# Minibinder design against a YlxR domain-containing protein from Bacillota

Target sequence: MKKRKIPMRKCVGCQEMMPKKSLLRVVITPDDETHIDTTGKKSGRGSYVCYDEECLNKAMKNKGLEKSLKAKINKEMYETIDYSIKRYNLLNKGNNEI

Starting binder: SEQDELRAALRRRRRVLRAAQQGDVSKLRDAEAALRAFERGARRARNRQNRHIYKVLAEQTKDVIRVLRAHQ

Folding the sequences together gives this model.
Amino acid sequence: MKKRKIPMRKCVGCQEMMPKKSLLRVVITPDDETHIDTTGKKSGRGSYVCYDEECLNKAMKNKGLEKSLKAKINKEMYETIDYSIKRYNLLNKGNNEI
Amino acid sequence: SEQDELRAALRRRRRVLRAAQQGDVSKLRDAEAALRAFERGARRARNRQNRHIYKVLAEQTKDVIRVLRAHQ
């Protein structure tokens, strides 16, 4: 059996390596706009944060997303990220995971 | 004014999310109306990042609607 590697990325909030699919991706597009990549298909440099409000709070305080993306993130985008985390946690209630 | 409208949309999204968290099916029509408003915002916004935010709100409100319908 050949082992294979689950794609891992670092959460900029807690600094832990996590499965990529468990992380919210924020991307800087070729037009220098910061987008939430809810599909995983957007082109551009990505940065990742856990679907965890504490990790988002840590990233906000440490400017982890801005440092990783080399871009500014405004308040409305941060609120949208927070909503995405809350919605994700709501939807995973049926799995008894979160 | 475009930014004021976006801030209002973000406040409306918060109410829609709370209805889903509480299983409050009486808010289903409000969630459906919010979805239409976010889709309109995505079409009308002049700022590209605001357009993206509206698209995210709309996409994720569809999931809230699914949760509320499951409680009927």
């Amino acid at each position: 059996m050949k082992k294979r590697k689950i794609p891992m990325r670092k959460c900029v909030g807690c600094q832990e390596m996590m499965p990529k699919k468990s992380l919210l991706r924020v991307v800087i597009t070729p037009d220098d706009e910061t987008h939430i990549d809810t599909t995983g298909k957007k082109s551009g440099r990505g940065s990742y944060v856990c679907y965890d409000e504490e990790c988002l709070n840590k990233a906000m305080k440490n400017k982890g997303l801005e440092k990783s993306l080399k871009a500014k993130i405004n308040k409305e985008m941060y609120e949208t990220i927070d909503y995405s985390i809350k919605r994700y946690n709501l939807l995973n209630k049926g799995n008894n995971e979160i | 004014s475009e930014q004021d409208e976006l801030r209002a949309a973000l406040r409306r999204r918060r109410r829609v999310l709370r209805a889903a968290q509480q299983g409050d099916v009486s808010k289903l029509r409000d969630a459906e109306a919010a979805l239409r408003a976010f889709e309109r915002g995505a079409r009308r916004a002049r700022n590209r990042q605001n357009r993206h935010i509206y698209k995210v709100l709309a996409e994720q409100t569809k999931d809230v609607i699914r949760v509320l319908r499951a409680h009927q």

None of these binders was made or assayed, so every structure and binding effect described is a prediction.

## Q21D and Q49R

Gln21, on binder helix 1, grazed the target's Leu90, while Gln49, on helix 3, lay against target Met77 and hydrogen-bonded to the Thr34 backbone. Replacing them with aspartate and arginine reduced predicted binding, and the starting design remained the parent. The variant could not be placed reliably. Arginine may have disrupted the backbone bond, but neither mutation was tried alone.

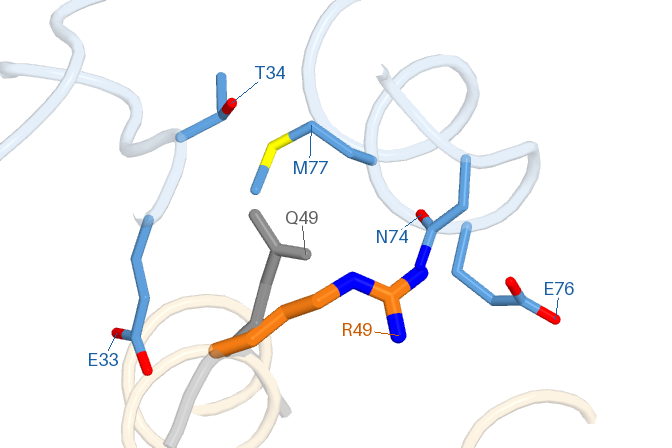
Q49R overlaid on the parent's pose near target Thr34 and Met77, with the old side chain gray, the new orange and target residues blue. Only one of the repeated predictions is pictured each time, with dashes for its possible hydrogen bonds; the text follows the consensus of the predictions, so the two can differ.

## Q21E, H52Y and A70R

Gln21 became glutamate, and Ala70, which had no lasting target contact, became arginine. Tyrosine replaced His52, which touched the target's His35, Ile36 and Met77 and hydrogen-bonded to the Ile36 backbone.

Predicted binding improved greatly, and this variant became the parent. Tyr52 kept the backbone bond and the contacts with His35 and Met77, while Glu21 only brushed the target and Arg70 stayed clear. Binder Arg14 gained a salt bridge to target Glu79. The larger ring at 52 was a plausible contributor, though its effect was not isolated.

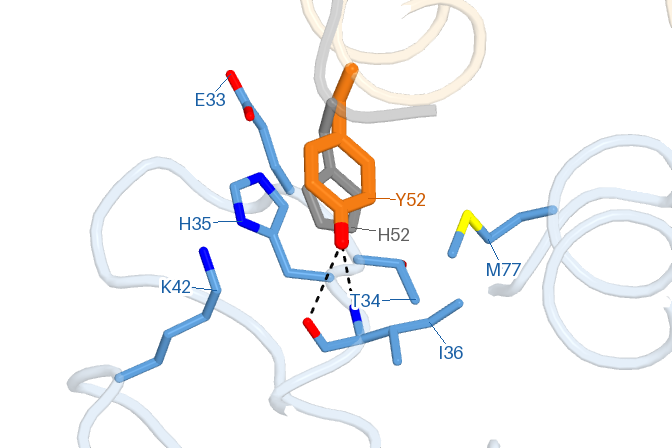
H52Y beside target His35, Ile36 and Met77.

## L10A, R14M and Y52L

Binder Leu10 rested against the target's Glu76, Glu79 and Tyr83, and Arg14 paired with Glu79 and hydrogen-bonded to Tyr83. They became alanine and methionine, while leucine replaced Tyr52 beside target His35. By the model, the variant was much less likely to bind, and it was discarded. No dependable pose emerged, perhaps because nonpolar surface, a charge and an aromatic ring were removed together.

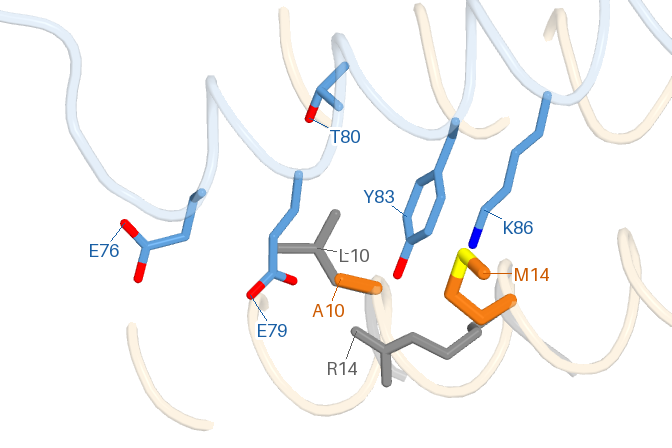
L10A and R14M overlaid on the parent's pose near target Glu76, Glu79 and Tyr83.

## R7K

Lysine replaced binder Arg7, which formed a salt bridge with the target's Glu76. Predicted binding was essentially unchanged, so the parent stayed. Lys7 made only glancing contact with Glu76, and binder Arg14 lost its bridge to target Glu79. These exposed ion pairs apparently contributed little individually.

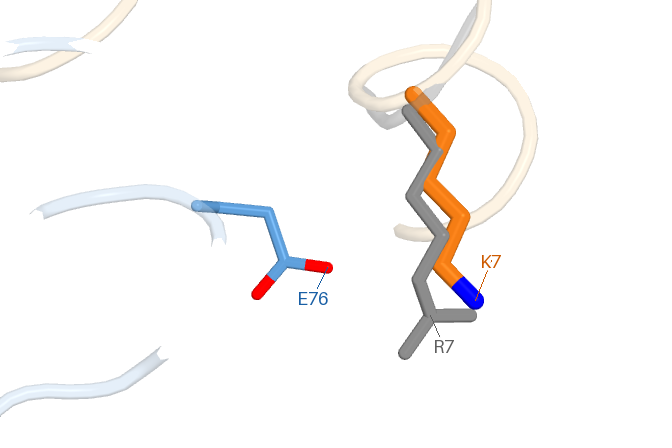
R7K beside target Glu76.

## Y52N

Binder Tyr52, which met the target's His35, Met77 and Ile36 backbone, was changed to asparagine. The model rated this variant far less likely to bind, and it was dropped. Its position on the target was uncertain. Asparagine can form hydrogen bonds, but probably lacked the reach and flat surface to replace the ring.

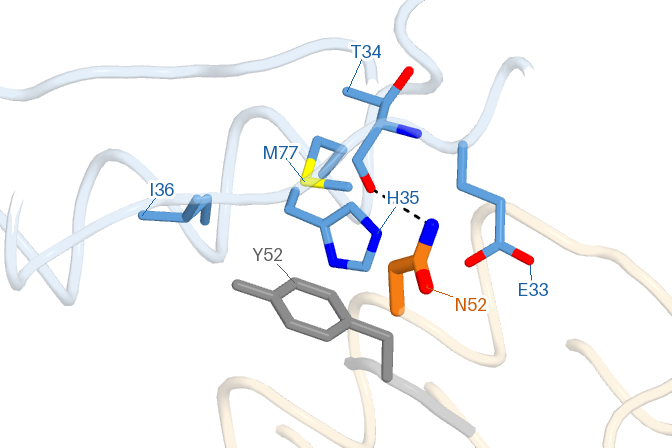
Y52N near target His35, Ile36 and Met77.

## R48E

Arg48, on binder helix 3, formed a salt bridge with the target's Glu33 and was changed to glutamate. Predicted binding fell sharply, leaving the parent in place. The variant had no credible pose. The reversal presumably turned attraction into repulsion beside the target's acidic Asp31 and Glu33.

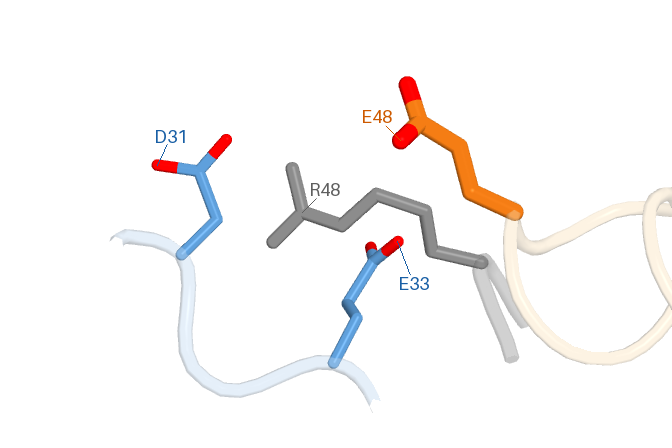
R48E near target Asp31 and Glu33.

## V64Y and H71K

Late in binder helix 3, tyrosine replaced Val64, which had no persistent target contact, and lysine replaced His71, which touched target Glu97. The variant was about as likely to bind as the parent, by the model, and was not kept. Tyr64 reached the target's Arg87 and Leu90, but binder Asp63 packed less against Arg87, and Lys71 only skimmed Glu97. Gains and losses may have cancelled.

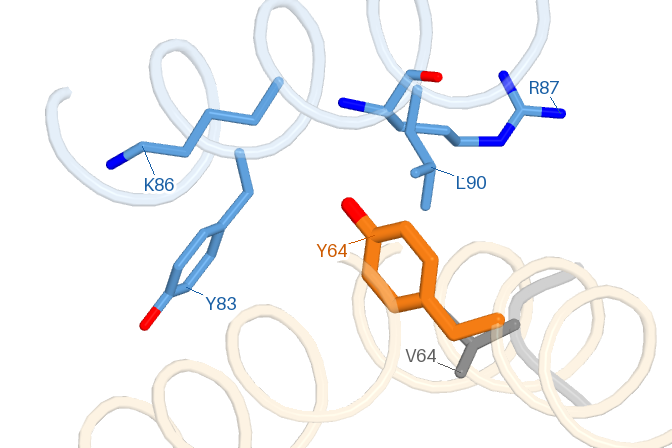
V64Y beside target Arg87 and Leu90.

## L17V, R48K and V67E

Binder Leu17 leaned on the target's Lys86, Arg48 paired with Glu33, and Val67 grazed Leu91. They became valine, lysine and glutamate, respectively. Predicted binding was greatly reduced, and the mutations were abandoned. Without a trustworthy pose the cause was unclear: valine is shorter and less helix-friendly than leucine, lysine offers fewer hydrogen bonds than arginine, and glutamate put charge near a nonpolar residue.

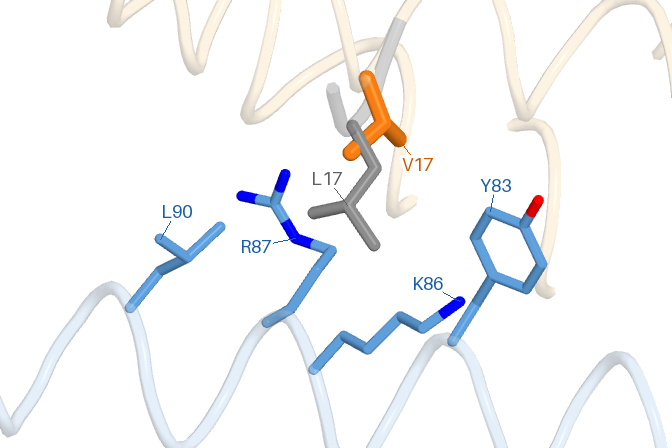
L17V near target Tyr83, Lys86, Arg87 and Leu90.

## V67I

Binder Val67, in light contact with the target's Leu91, was enlarged to isoleucine. This made no appreciable difference to predicted binding, and the parent was retained. Ile67 touched Ile98 at the target's C-terminus, a peripheral contact that seemed to add little.

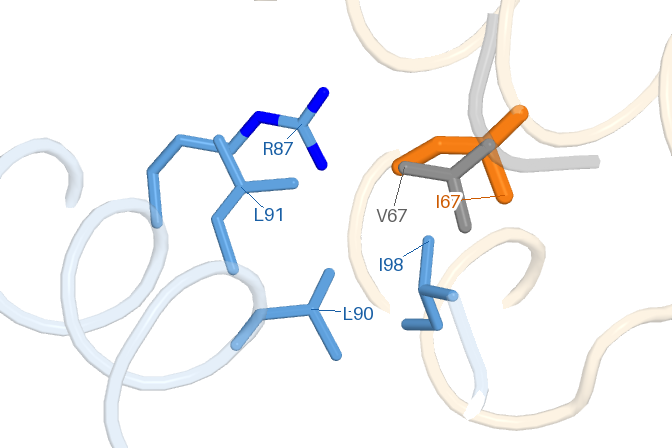
V67I near target Leu91 and Ile98.

## A20Y and E21V

Binder Ala20 and Glu21 both brushed the target's Leu90, with Glu21 also near Lys86 and Asn96. With tyrosine and valine in their places, predicted binding stayed level and the parent stood. Tyr20 met target Leu91 and Val21 met Leu90, but binder Leu17 lost its contact with Lys86. The added hydrophobic surface seemed only to trade one contact for others.

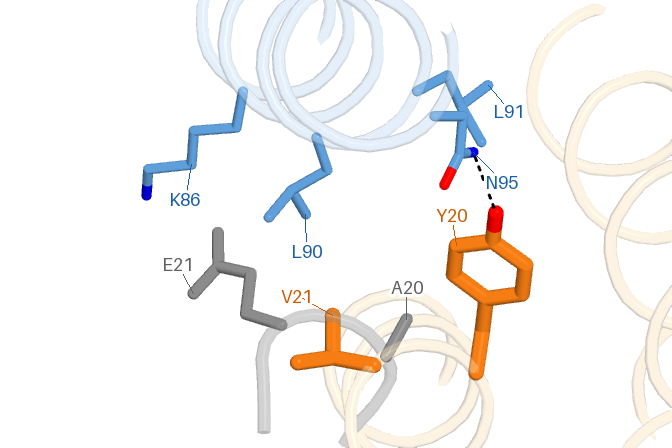
A20Y and E21V near target Lys86, Leu90 and Leu91.

## E21Q, N47D and Y52H

Binder Glu21, at the interface edge, and Tyr52, against target His35 and Met77, reverted to glutamine and histidine. Asn47, a loop residue without stable target contact, became aspartate. The variant was far less likely to bind, by the model, and was set aside.

His52 kept the bond to the target's Ile36 backbone but missed Met77, Gln21 touched Ile98, and Asp47 remained unengaged. The result fitted a preference for tyrosine at 52, although the other mutations could have contributed.

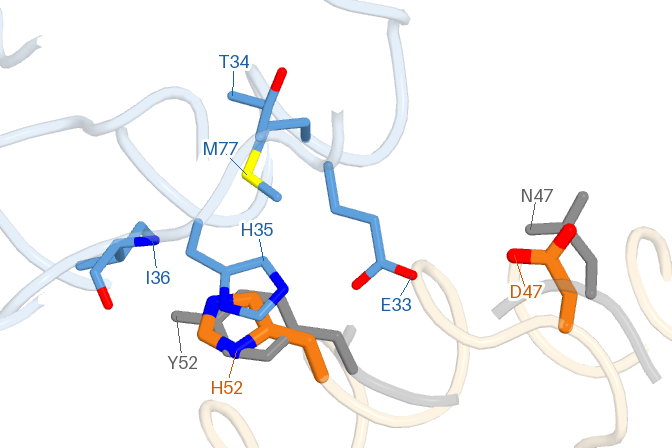
Y52H and N47D, with target Glu33, His35, Ile36 and Met77.

## Q3H

Near the binder's N-terminus, Gln3 touched and hydrogen-bonded to the target's Glu76. Substituting histidine cut predicted binding heavily, so glutamine stayed. No reliable pose was found. The rigid ring may have been unable to reproduce the bond, though that contact alone hardly explains so large an effect.

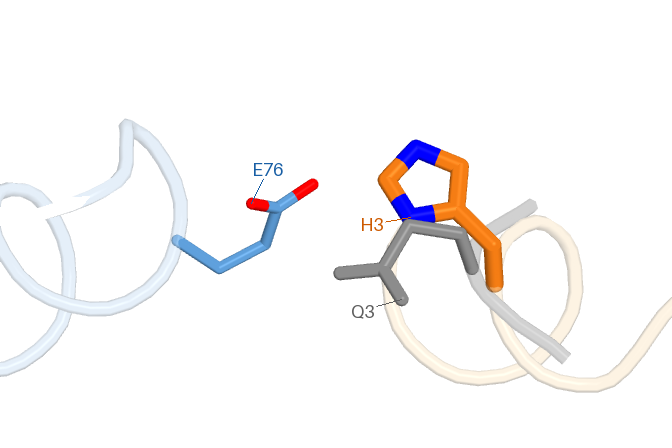
Q3H near target Glu76.

## R14M, Q60K and D63Y

Binder Arg14 engaged the target's Glu79 and Tyr83, Gln60 touched Tyr83 and hydrogen-bonded to Ser84, and Asp63 paired with Arg87. They became methionine, lysine and tyrosine, respectively. The model made binding much less likely, and the parent was kept. The variant had no settled placement. Removing the charged partners of Glu79 and Arg87 while bringing lysine near Arg87 probably spoiled the charge match, but the individual effects were unresolved.

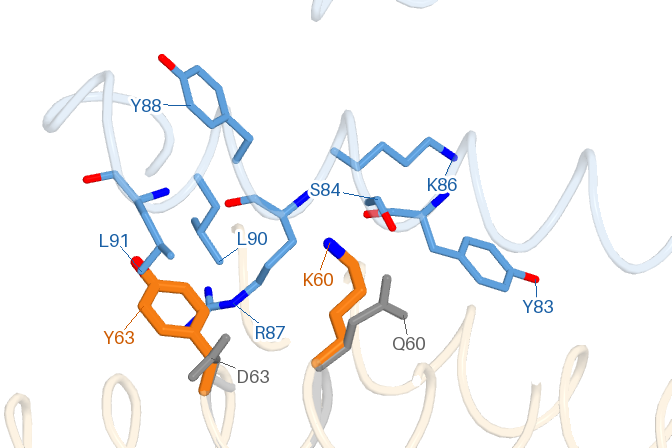
Q60K and D63Y overlaid on the parent's pose near target Tyr83, Ser84 and Arg87.

## Q60W

Binder Gln60, beside the target's Tyr83 and Ser84, was changed to tryptophan alone. Predicted binding rose markedly, making this variant the parent. Trp60 lay against target Ile36, Thr80, Tyr83, Ser84 and Arg87, spanning strand and helix. Filling that space with a broad ring apparently outweighed the lost hydrogen bond to Ser84.

Binder Arg13 and Arg48 also gained salt bridges to target Asp82 and Asp31, and binder Thr61 bonded to Tyr83. Binder Tyr52 and Val56 lost contact with target Met77 and Thr80, respectively.

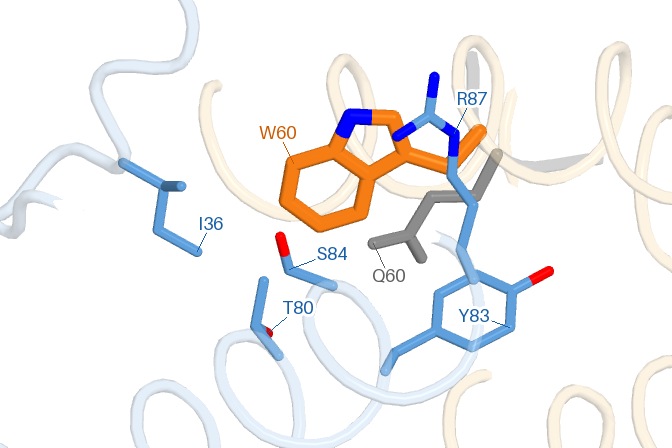
Q60W among target Ile36, Thr80, Tyr83, Ser84 and Arg87.

## L17D

Aspartate replaced binder Leu17, which rested on the target's Tyr83 and Lys86. Predicted binding dropped steeply, and leucine was retained. Asp17 scarcely reached Tyr83 and formed no salt bridge with Lys86, while the bridges to target Asp82 and Asp31 disappeared. This site seemed to need a nonpolar side chain against the ring and the lysine's carbon chain, despite the nearby positive charge.

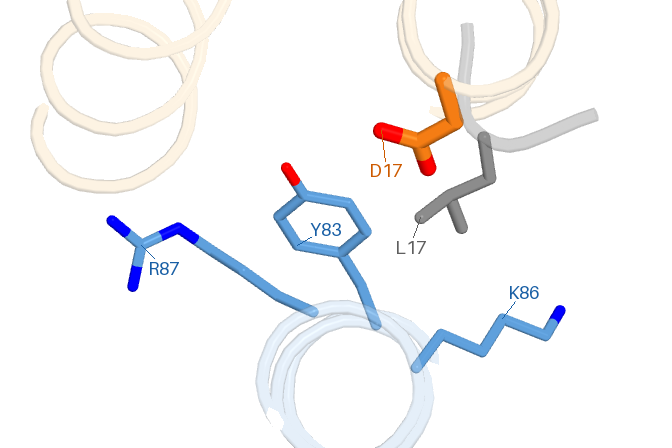
L17D near target Tyr83 and Lys86.

## V64W

Binder Val64, which touched the target's Leu90 in this parent, became tryptophan. The variant was much less likely to bind, by the model, and was rejected. Trp64 found no consistent target contact. Binder Tyr52 regained target Met77, but the bridges to Asp82 and Asp31 and binder Thr61's bond to Tyr83 were lost. Since tyrosine had been tolerated here alongside Gln60, the larger ring may have crowded Trp60, one helical turn away.

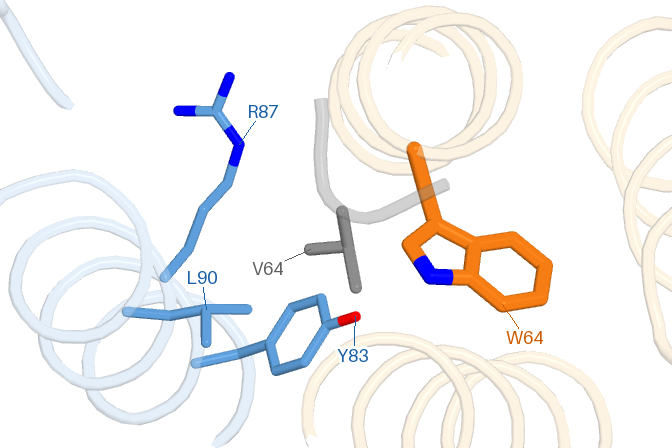
V64W near target Tyr83, Arg87 and Leu90.

## R13F and A20R

Binder Arg13 touched the target's Glu79 and Tyr83 and paired with Asp82, while Ala20 touched Leu90. Changing them to phenylalanine and arginine improved predicted binding, and the variant became the parent.

Phe13 lay against target Tyr83, and Arg20 kept the Leu90 contact. Binder Leu10 and Arg14 gained contact with Tyr83 as Leu17 and Leu57 lost it, and binder Arg48 lost its bridge to Asp31. Aromatic packing may have outweighed the lost ion pairs, but neither mutation could be credited alone.

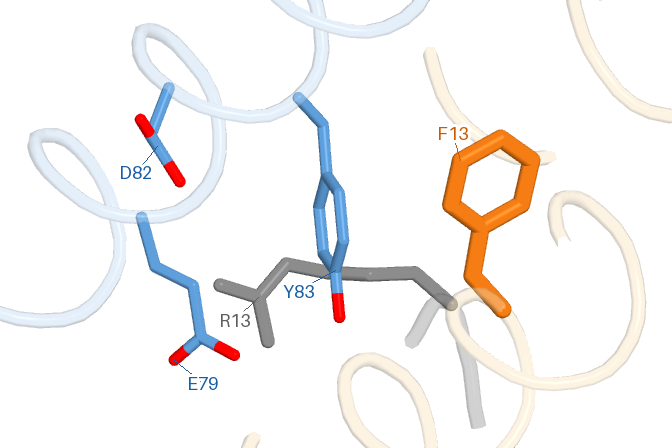
R13F near target Glu79, Asp82 and Tyr83.

## R20L

Binder Arg20, against the target's Leu90, became leucine. Predicted binding was reduced, so arginine stayed. Leu20 touched target Ile98 instead, and binder Leu17 regained Tyr83. These contacts did not clearly explain the decline, though they suggested a shifted fit at this end of the helix.

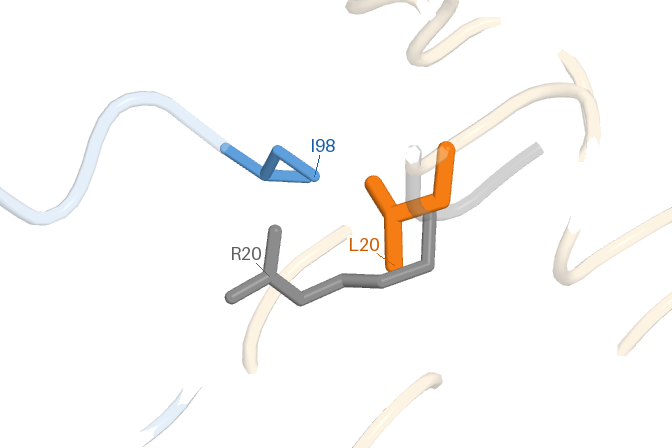
R20L near target Ile98, with the parent overlaid on the variant's pose.

## The combined mutations

The best design carried R13F, A20R, Q21E, H52Y, Q60W and A70R. By the model, it was far more likely to bind than the starting design, and its interface was predicted with confidence.

Final binder: SEQDELRAALRRFRRVLRAREQGDVSKLRDAEAALRAFERGARRARNRQNRYIYKVLAEWTKDVIRVLRRHQ

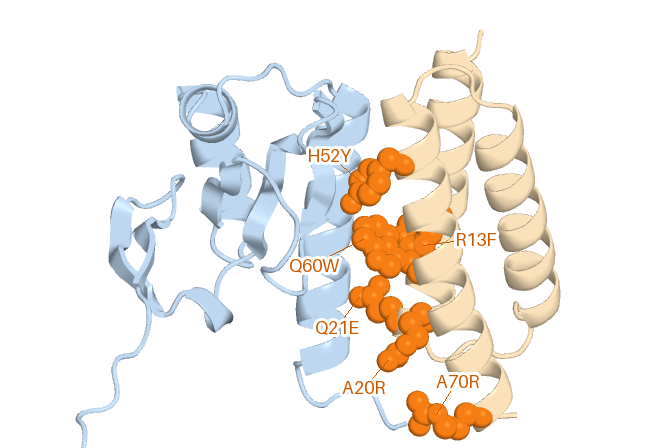
The final complex, with the target pale blue, the binder pale orange and side chains differing from the start as orange spheres.

## What the target wants from a binder

The predictions favored aromatic side chains at the center of the interface. The clearest case was binder Trp60, between the target's Ile36 and the helix bearing Tyr83. Binder Tyr52 suited the site by target His35 and Met77, and it and Gln49 hydrogen-bonded to the target strand's backbone. On helix 1, Leu10, Phe13 and Arg14 surrounded target Tyr83, while Leu17 supplied nonpolar contact with Lys86.

Around this core, the predictions favored binder Arg48 opposite target Glu33, Gln3 beside Glu76, and arginine over leucine at 20. Binder Arg14 and Asp63 matched the charges of target Glu79 and Arg87, though neither was varied alone. Binder position 7 tolerated lysine, and position 67 isoleucine.

The predictions argued against acidic residues at binder positions 17 and 48, a small polar residue at 52, histidine at 3, and tryptophan at 64 alongside Trp60. Extra hydrophobic contact with the target's C-terminal end brought no predicted gain.